Student: The target is a cupin type-2 domain-containing protein from Streptomycetaceae: MKVFRLDDLEAERSANQGAYLRFLTERNMSAGLYALSPGDQDTQQPHAQDEVYLVMSGRASITVGTETTHVARGTVVYVPAGVPHRFHHITEELRVMVVFSPPEA

The starting nanobody is: QVQLQESGGGLVQAGGSLRLSCAASGNIFGIIYTGWYRQAPGKEREFVAGIDSDGITFYADSVKGRFTISRDNAKNTVYLQMNSLKPEDTAVYYCAVWRADPDDPDLWHGYWGQGTQVTVSS

Predicted complex (target, then binder):
């Protein structure tokens, strides 16, 4: 069993001064914590993995392929493999947990 | 608007090879990603391979080592070289391109081809 606390993960991500902290890698999945501030550019490239985002805090929009929606705390977004996506119009500090299947390379 | 012309599909014996082409025309500025997808009867469409504007390639696990995506920028054409074909590769193959909105870089437009049939006999 592996147990994580979001406060500890956020502290680790912040201490490393990175936008992204991968905190779990297993045979069939990986997971990370992603952070964006108002004015940041989300420079993600399409991924070969399926993705699920959980917005833990903040406000923004996400575009997945040709579909755009607003996101806030509690929003869950599925992104199919191979589909381009980007968070944008970030109006409050965004914190997002992401799960990939299969695991990130 | 972007128009896509797929070609190169057909009937092939297991273990054989095919090369698919996706030729793009029209308003092609700002293409950020081109992908190949496939749909077998009774199944959902699935990702096969993709190439971004920097030439970085991505593959589904089921095709790694057998398929190669490439791009000829002079011809605005993306290729999918399919080697060691298996009956389970039988599907309609679609290409799609994603281009940035010229007025809003945070938005994209997706354009799909009509599909090309690939049939792999045992």
């Amino acid at each position: 069993m592996k147990v994580f606390r979001l406060d500890d993960l956020e502290a680790e991500r912040s201490a490393n001064q990175g936008a992204y902290l991968r905190f779990l890698t297993e045979r069939n999945m990986s997971a990370g914590l992603y952070a964006l501030s108002p004015g940041d550019q989300d420079t993600q490239q399409p991924h070969a993995q399926d993705e699920v985002y959980l917005v833990m805090s903040g406000r923004a929009s996400i575009t997945v392929g040709t579909e755009t929606t607003h996101v806030a705390r509690g929003t869950v977004v599925y992104v199919p493999a191979g589909v381009p996506h980007r968070f944008h119009h970030i109006t409050e500090e965004l914190r997002v947990m992401v799960v990939f299947s299969p695991p990130e390379a | 608007q972007v128009q896509l012309q797929e070609s190169g599909g057909g009937l092939v014996q297991a273990g054989g090879s095919l090369r698919l082409s996706c030729a793009a025309s029209g308003n092609i500025f700002g293409i950020i990603y081109t992908g190949w997808y496939r749909q077998a009867p009774g199944k959902e469409r699935e990702f096969v391979a993709g190439i971004d504007s920097d030439g970085i390639t991505f593959y589904a696990d089921s095709v790694k080592g057998r398929f190669t995506i490439s791009r000829d920028n002079a011809k605005n054409t993306v290729y999918l070289q399919m080697n060691s074909l298996k009956p389970e590769d039988t599907a309609v193959y679609y290409c799609a391109v994603w281009r940035a909105d010229p007025d809003d870089p945070d938005l994209w437009h997706g354009y799909w081809g009509q599909g090309t049939q690939v049939t792999v006999s045992s």

Tutor: All structures and binding effects here come from computation, not measurement.

Student: Numbering sequentially along each chain, would the binder's Y33R mutant be preferred over the start?

Tutor: No, the start is predicted to bind better. Y33, in CDR1, rests against target P46 and G82, while the mutant has no reliable placement. That nonpolar patch probably suits a ring better than a charge.

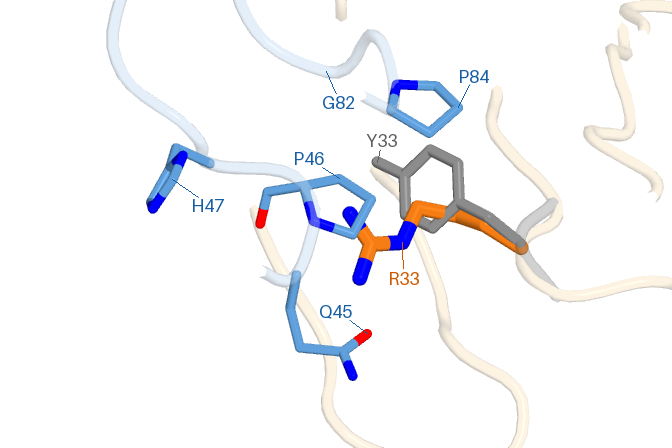
Y33R overlaid on the earlier pose, with the old side chain gray, the new one orange, and target residues including P46, G82 and P84 blue. Throughout, dashed lines are the polar contacts of just the one model drawn; the text goes by what most predictions agree on, which may be fewer bonds.

Student: What does P105L do to complex formation?

Tutor: It is predicted to disfavor it. P105, in CDR3, makes a backbone hydrogen bond to target R86, and with leucine no convincing complex emerges. A larger greasy side chain may unsettle the loop.

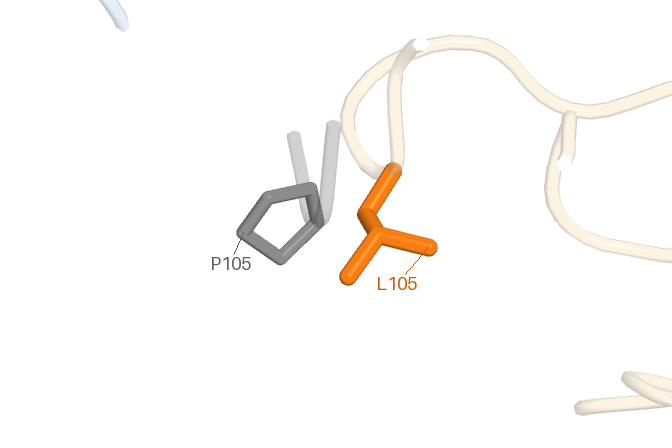
P105L, with no target residue near enough to draw.

Student: Is D104F a favorable swap?

Tutor: No, it is computed to be unfavorable. This CDR3 aspartate has no lasting target contact, so the contacts don't explain why the mutant's placement becomes uncertain.

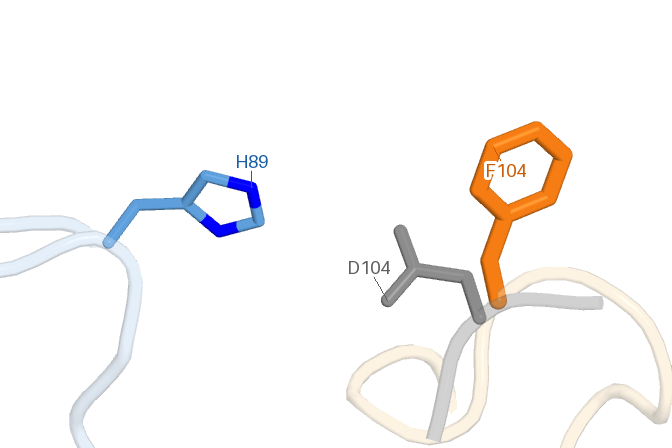
D104F overlaid on the earlier pose, near target H89.

Student: Would L107K be preferred over the start?

Tutor: No, neither is predicted to bind better. L107, in CDR3, only grazes target T63 and T68, and lysine finds no steady partner. Elsewhere, binder F58 gains packing on target Q45 and P46, and binder D106 on target H89, without net benefit.

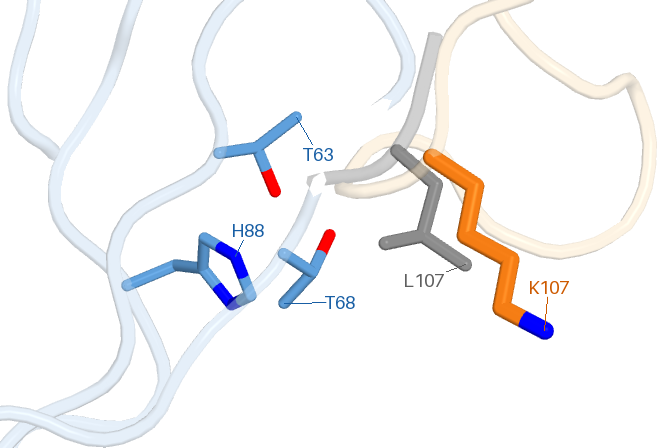
L107K beside target T63, T68 and H88.

Student: How does D106Y+L107S affect complex formation?

Tutor: It is predicted to leave it about the same. In CDR3, Y106 gives up aspartate's salt bridge to target R86 but keeps the backbone bond to T63 and the packing on H88. It adds a hydrogen bond to target Q41 and packing on H89, which may compensate. S107 makes no lasting contact.

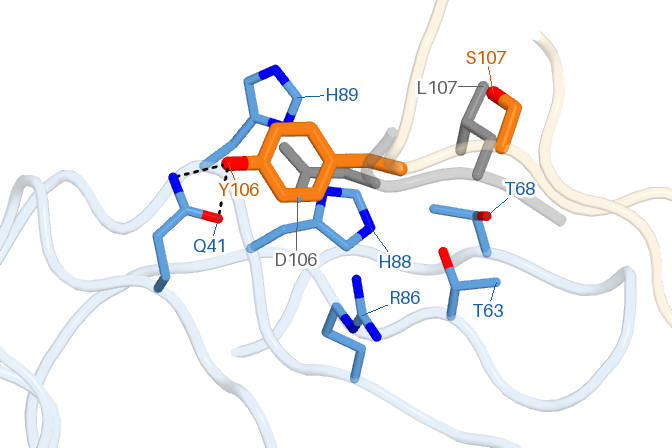
D106Y+L107S among target Q41, T63, R86, H88 and H89.

Student: Is P105D favorable?

Tutor: It is predicted to be neutral. Aspartate keeps the backbone bond to target R86, so that bond doesn't require proline. Binder Y33 gains a hydrogen bond to the backbone of target G82, and binder F58 settles against target P46, but the start remains the current lead.

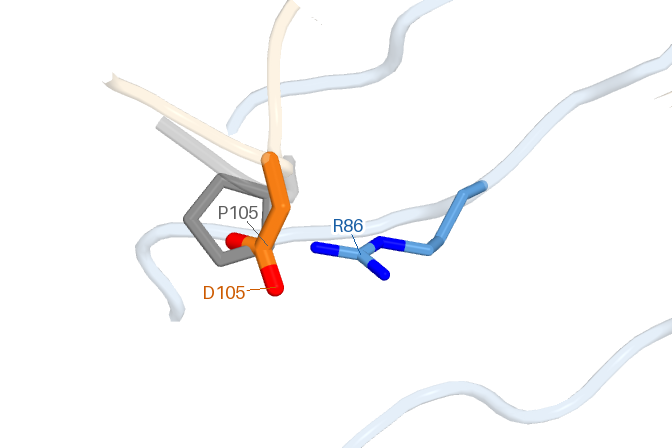
P105D beside target R86.

Student: Would Y33E be preferred over the current lead?

Tutor: No, the lead is expected to bind better. The ring that lies on target P46 and G82 is gone, and no dependable pose appears. Negative charge seems as unwelcome here as positive.

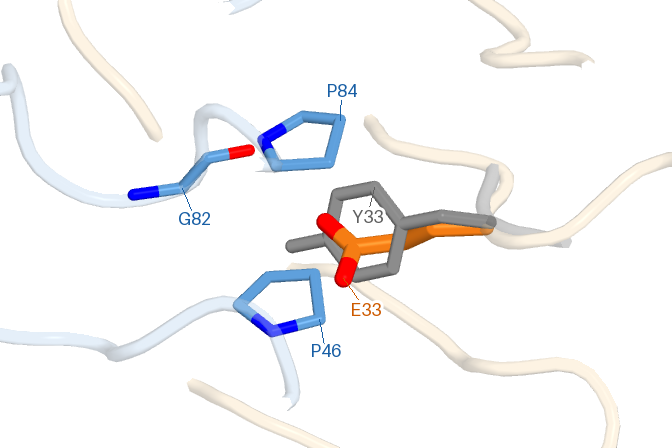
Y33E overlaid on the earlier pose, near target P46, G82 and P84.

Student: What does Y33H+D106S do to complex formation?

Tutor: It is predicted to disfavor it. The swaps remove both the tyrosine on target P46 and G82 and the charge paired with target R86. The mutant cannot be placed reliably, and neither swap can be blamed alone.

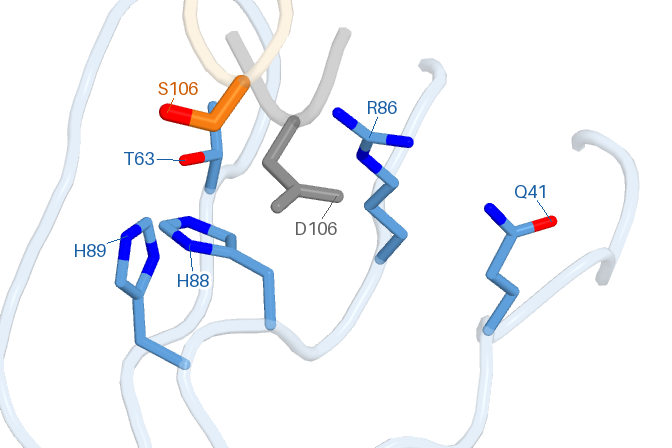
The D106S swap among target Q41, T63, R86, H88 and H89.

Student: Is Y33K a favorable change?

Tutor: No, the prediction is unfavorable, again with an uncertain pose. Lysine's flexible, charged chain presumably cannot replace a flat ring against target P46 and G82.

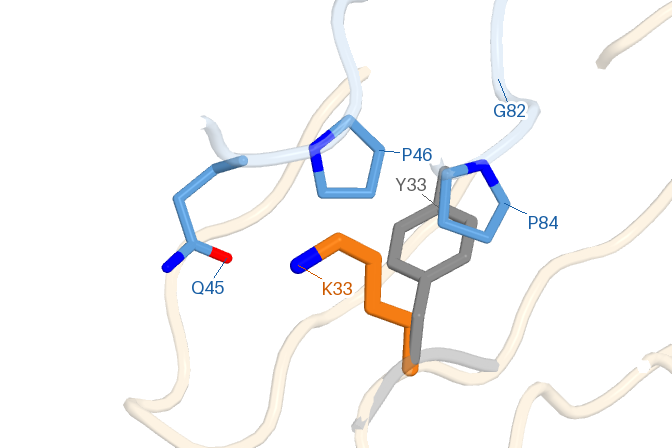
Y33K overlaid on the earlier pose, near target Q45, P46, G82 and P84.

Student: Would F58N be preferred over the current lead?

Tutor: Yes, it is predicted to bind far better and becomes the current lead. F58, in CDR2, only brushes target P46 and A48. Asparagine hydrogen-bonds to the backbone of P46 and sits against A48, while binder I32 gains packing on target P84. Proline's backbone offers a carbonyl, so an amide donor probably supplies what phenylalanine cannot.

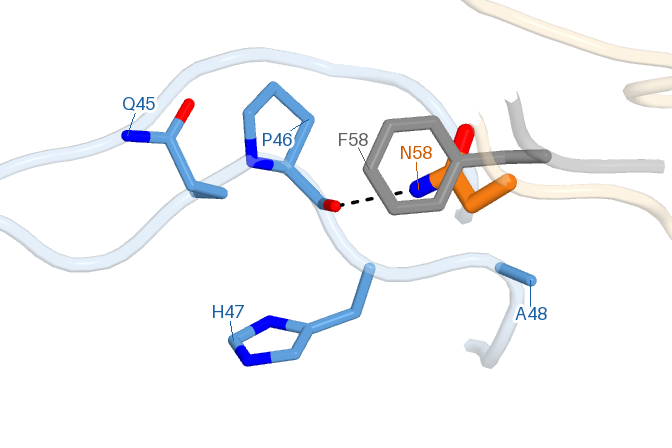
F58N beside target Q45, P46, H47 and A48.

Student: How does W98V+P105Y affect complex formation?

Tutor: It is predicted to disfavor it strongly, leaving no trustworthy pose. In the lead's CDR3, W98 covers target G65 and P84, while P105 just reaches target R86. Valine may leave a gap, or tyrosine may disturb the loop; their effects can't be separated.

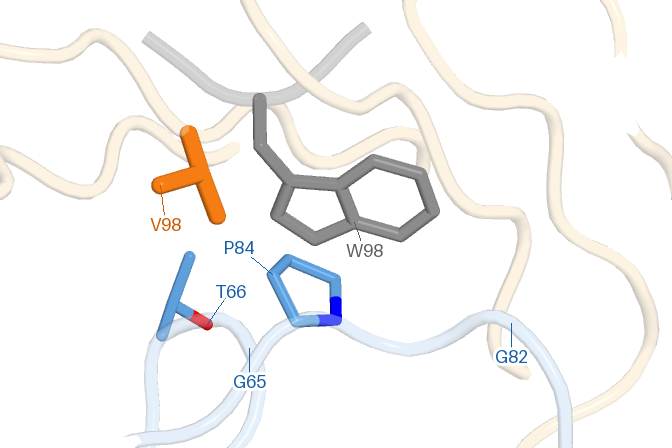
The W98V swap near target G65, T66, G82 and P84.

Student: Is Y59F favorable?

Tutor: It is computed to be neutral. Either ring at this CDR2 position only skims target A48, so the hydroxyl seems dispensable. Binder D106 gains packing on target H89, while binder I32 loses it on target P84.

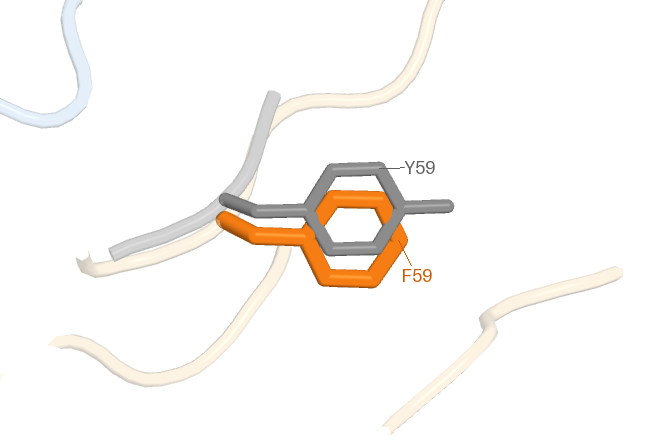
Y59F, with no target residue near enough to draw.

Student: Would I28V+D52N be preferred over the current lead?

Tutor: Yes, it is predicted to bind better, and both swaps join F58N in the lead. In CDR2, D52 merely rests against target Q45, whereas N52 hydrogen-bonds to it, plausibly because an amide can donate as well as accept. Position 28, in CDR1, has no steady target contact either way. That makes D52N the likelier cause, but no mutant isolates it.

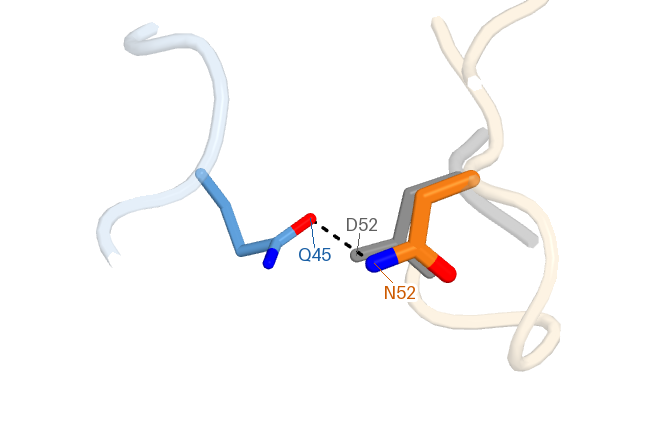
The D52N swap beside target Q45.

Student: What does L107D do to complex formation?

Tutor: It is predicted to leave it essentially unaffected. Leucine hardly reaches target T68 and aspartate holds no contact, so there seems little to lose.

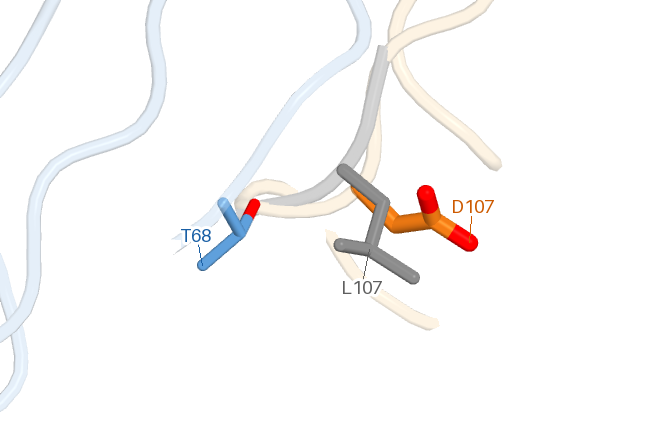
L107D near target T68.

Student: Is N58S a favorable swap?

Tutor: No, it is predicted to be unfavorable. The hydrogen bond to the backbone of target P46 gives way to a faint touch, and binder Y33 loses its packing on target G82. Serine is polar but probably too short.

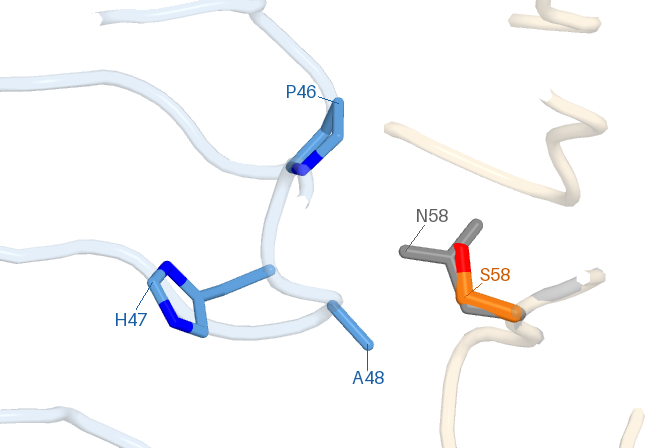
N58S beside target P46, H47 and A48.

Student: Would N58Y be preferred over the current lead?

Tutor: No, the lead is predicted to bind far better. Tyrosine loses the backbone bond and only grazes target Q45 and P46, while binder W108 comes off target G65. Like phenylalanine, it seems the wrong shape for this spot.

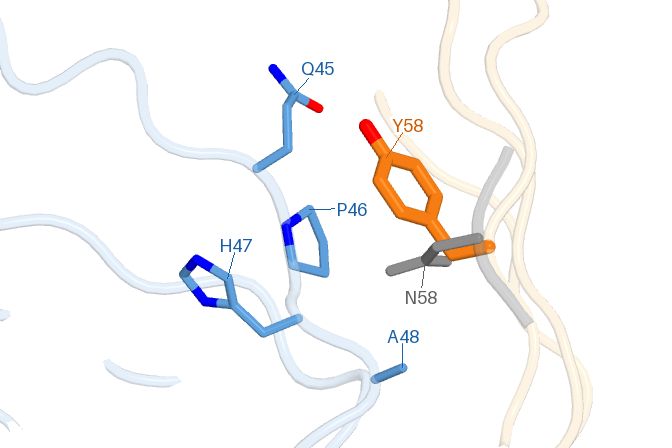
N58Y beside target Q45, P46, H47 and A48.

Student: How does D106Y alone affect complex formation?

Tutor: The prediction is about unchanged. Tyrosine keeps the backbone bond to target T63 and lies against H88 and H89. The salt bridge to target R86 and hydrogen bond to H89 disappear, as does binder P105's backbone bond to R86. The charge therefore looks replaceable.

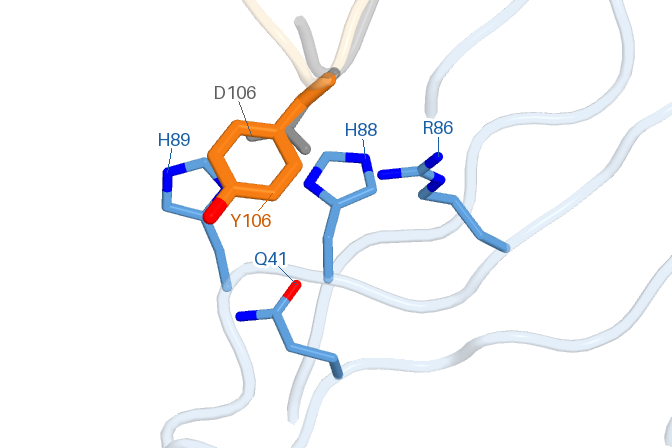
D106Y among target Q41, R86, H88 and H89.

Student: Is W108N favorable?

Tutor: No, it is computed to be strongly unfavorable. W108, in CDR3, spreads over target T63, G65, P84, H85 and R86. Asparagine trades that for a hydrogen bond to the backbone of G65, probably too little to repay the lost nonpolar contact.

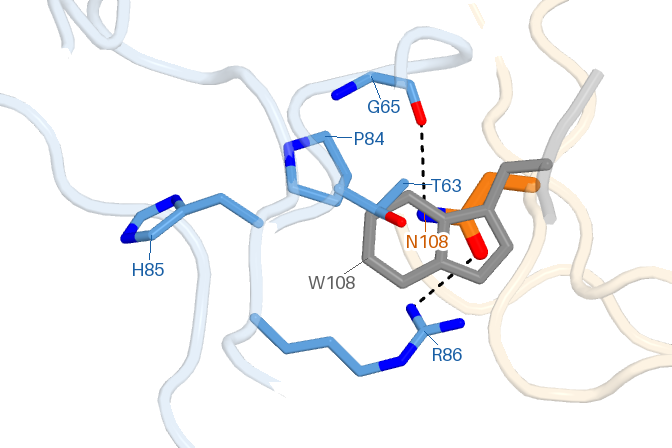
W108N among target T63, G65, P84, H85 and R86.

Student: Would W108L be preferred over the current lead?

Tutor: Yes, it is predicted to bind better and becomes the lead. Of tryptophan's partners, leucine keeps only target P84. Set beside asparagine, this suggests that hydrophobic contact with that proline matters more than breadth, though the contacts don't explain why leucine beats tryptophan.

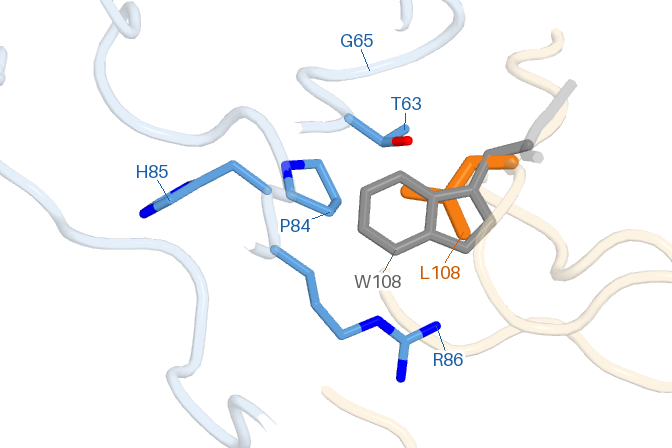
W108L among target T63, G65, P84, H85 and R86.

Student: Which design is best overall?

Tutor: I28V+D52N+F58N+W108L, which has a confidently modelled interface and is predicted to bind far better than the start: QVQLQESGGGLVQAGGSLRLSCAASGNVFGIIYTGWYRQAPGKEREFVAGINSDGITNYADSVKGRFTISRDNAKNTVYLQMNSLKPEDTAVYYCAVWRADPDDPDLLHGYWGQGTQVTVSS

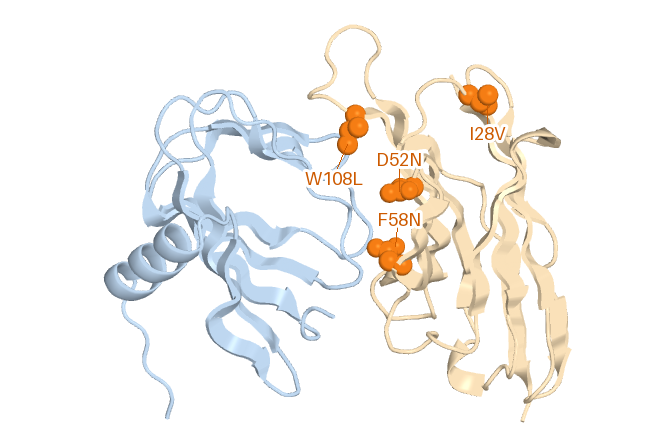
The whole final complex, with the target pale blue, the binder pale orange and the side chains changed from the start as orange spheres.

Student: What does this target want from a binder?

Tutor: The predictions favor small amides in CDR2: asparagine at 58 for the backbone of target P46 and, less certainly, at 52 for target Q45. Around target P84 they favor hydrophobic packing, with tyrosine at 33, leucine at 108 and probably tryptophan at 98.

Binder framework residues Y37 and F47, never varied, also meet target G82, while the binder's backbone at 105 and 106 bonds to target R86 and T63, respectively. Position 106 accepts aspartate or tyrosine, and 107 tolerates either charge.

The predictions argue against charge at 33, aromatic rings or serine at 58, asparagine at 108, phenylalanine at 104 and leucine at 105.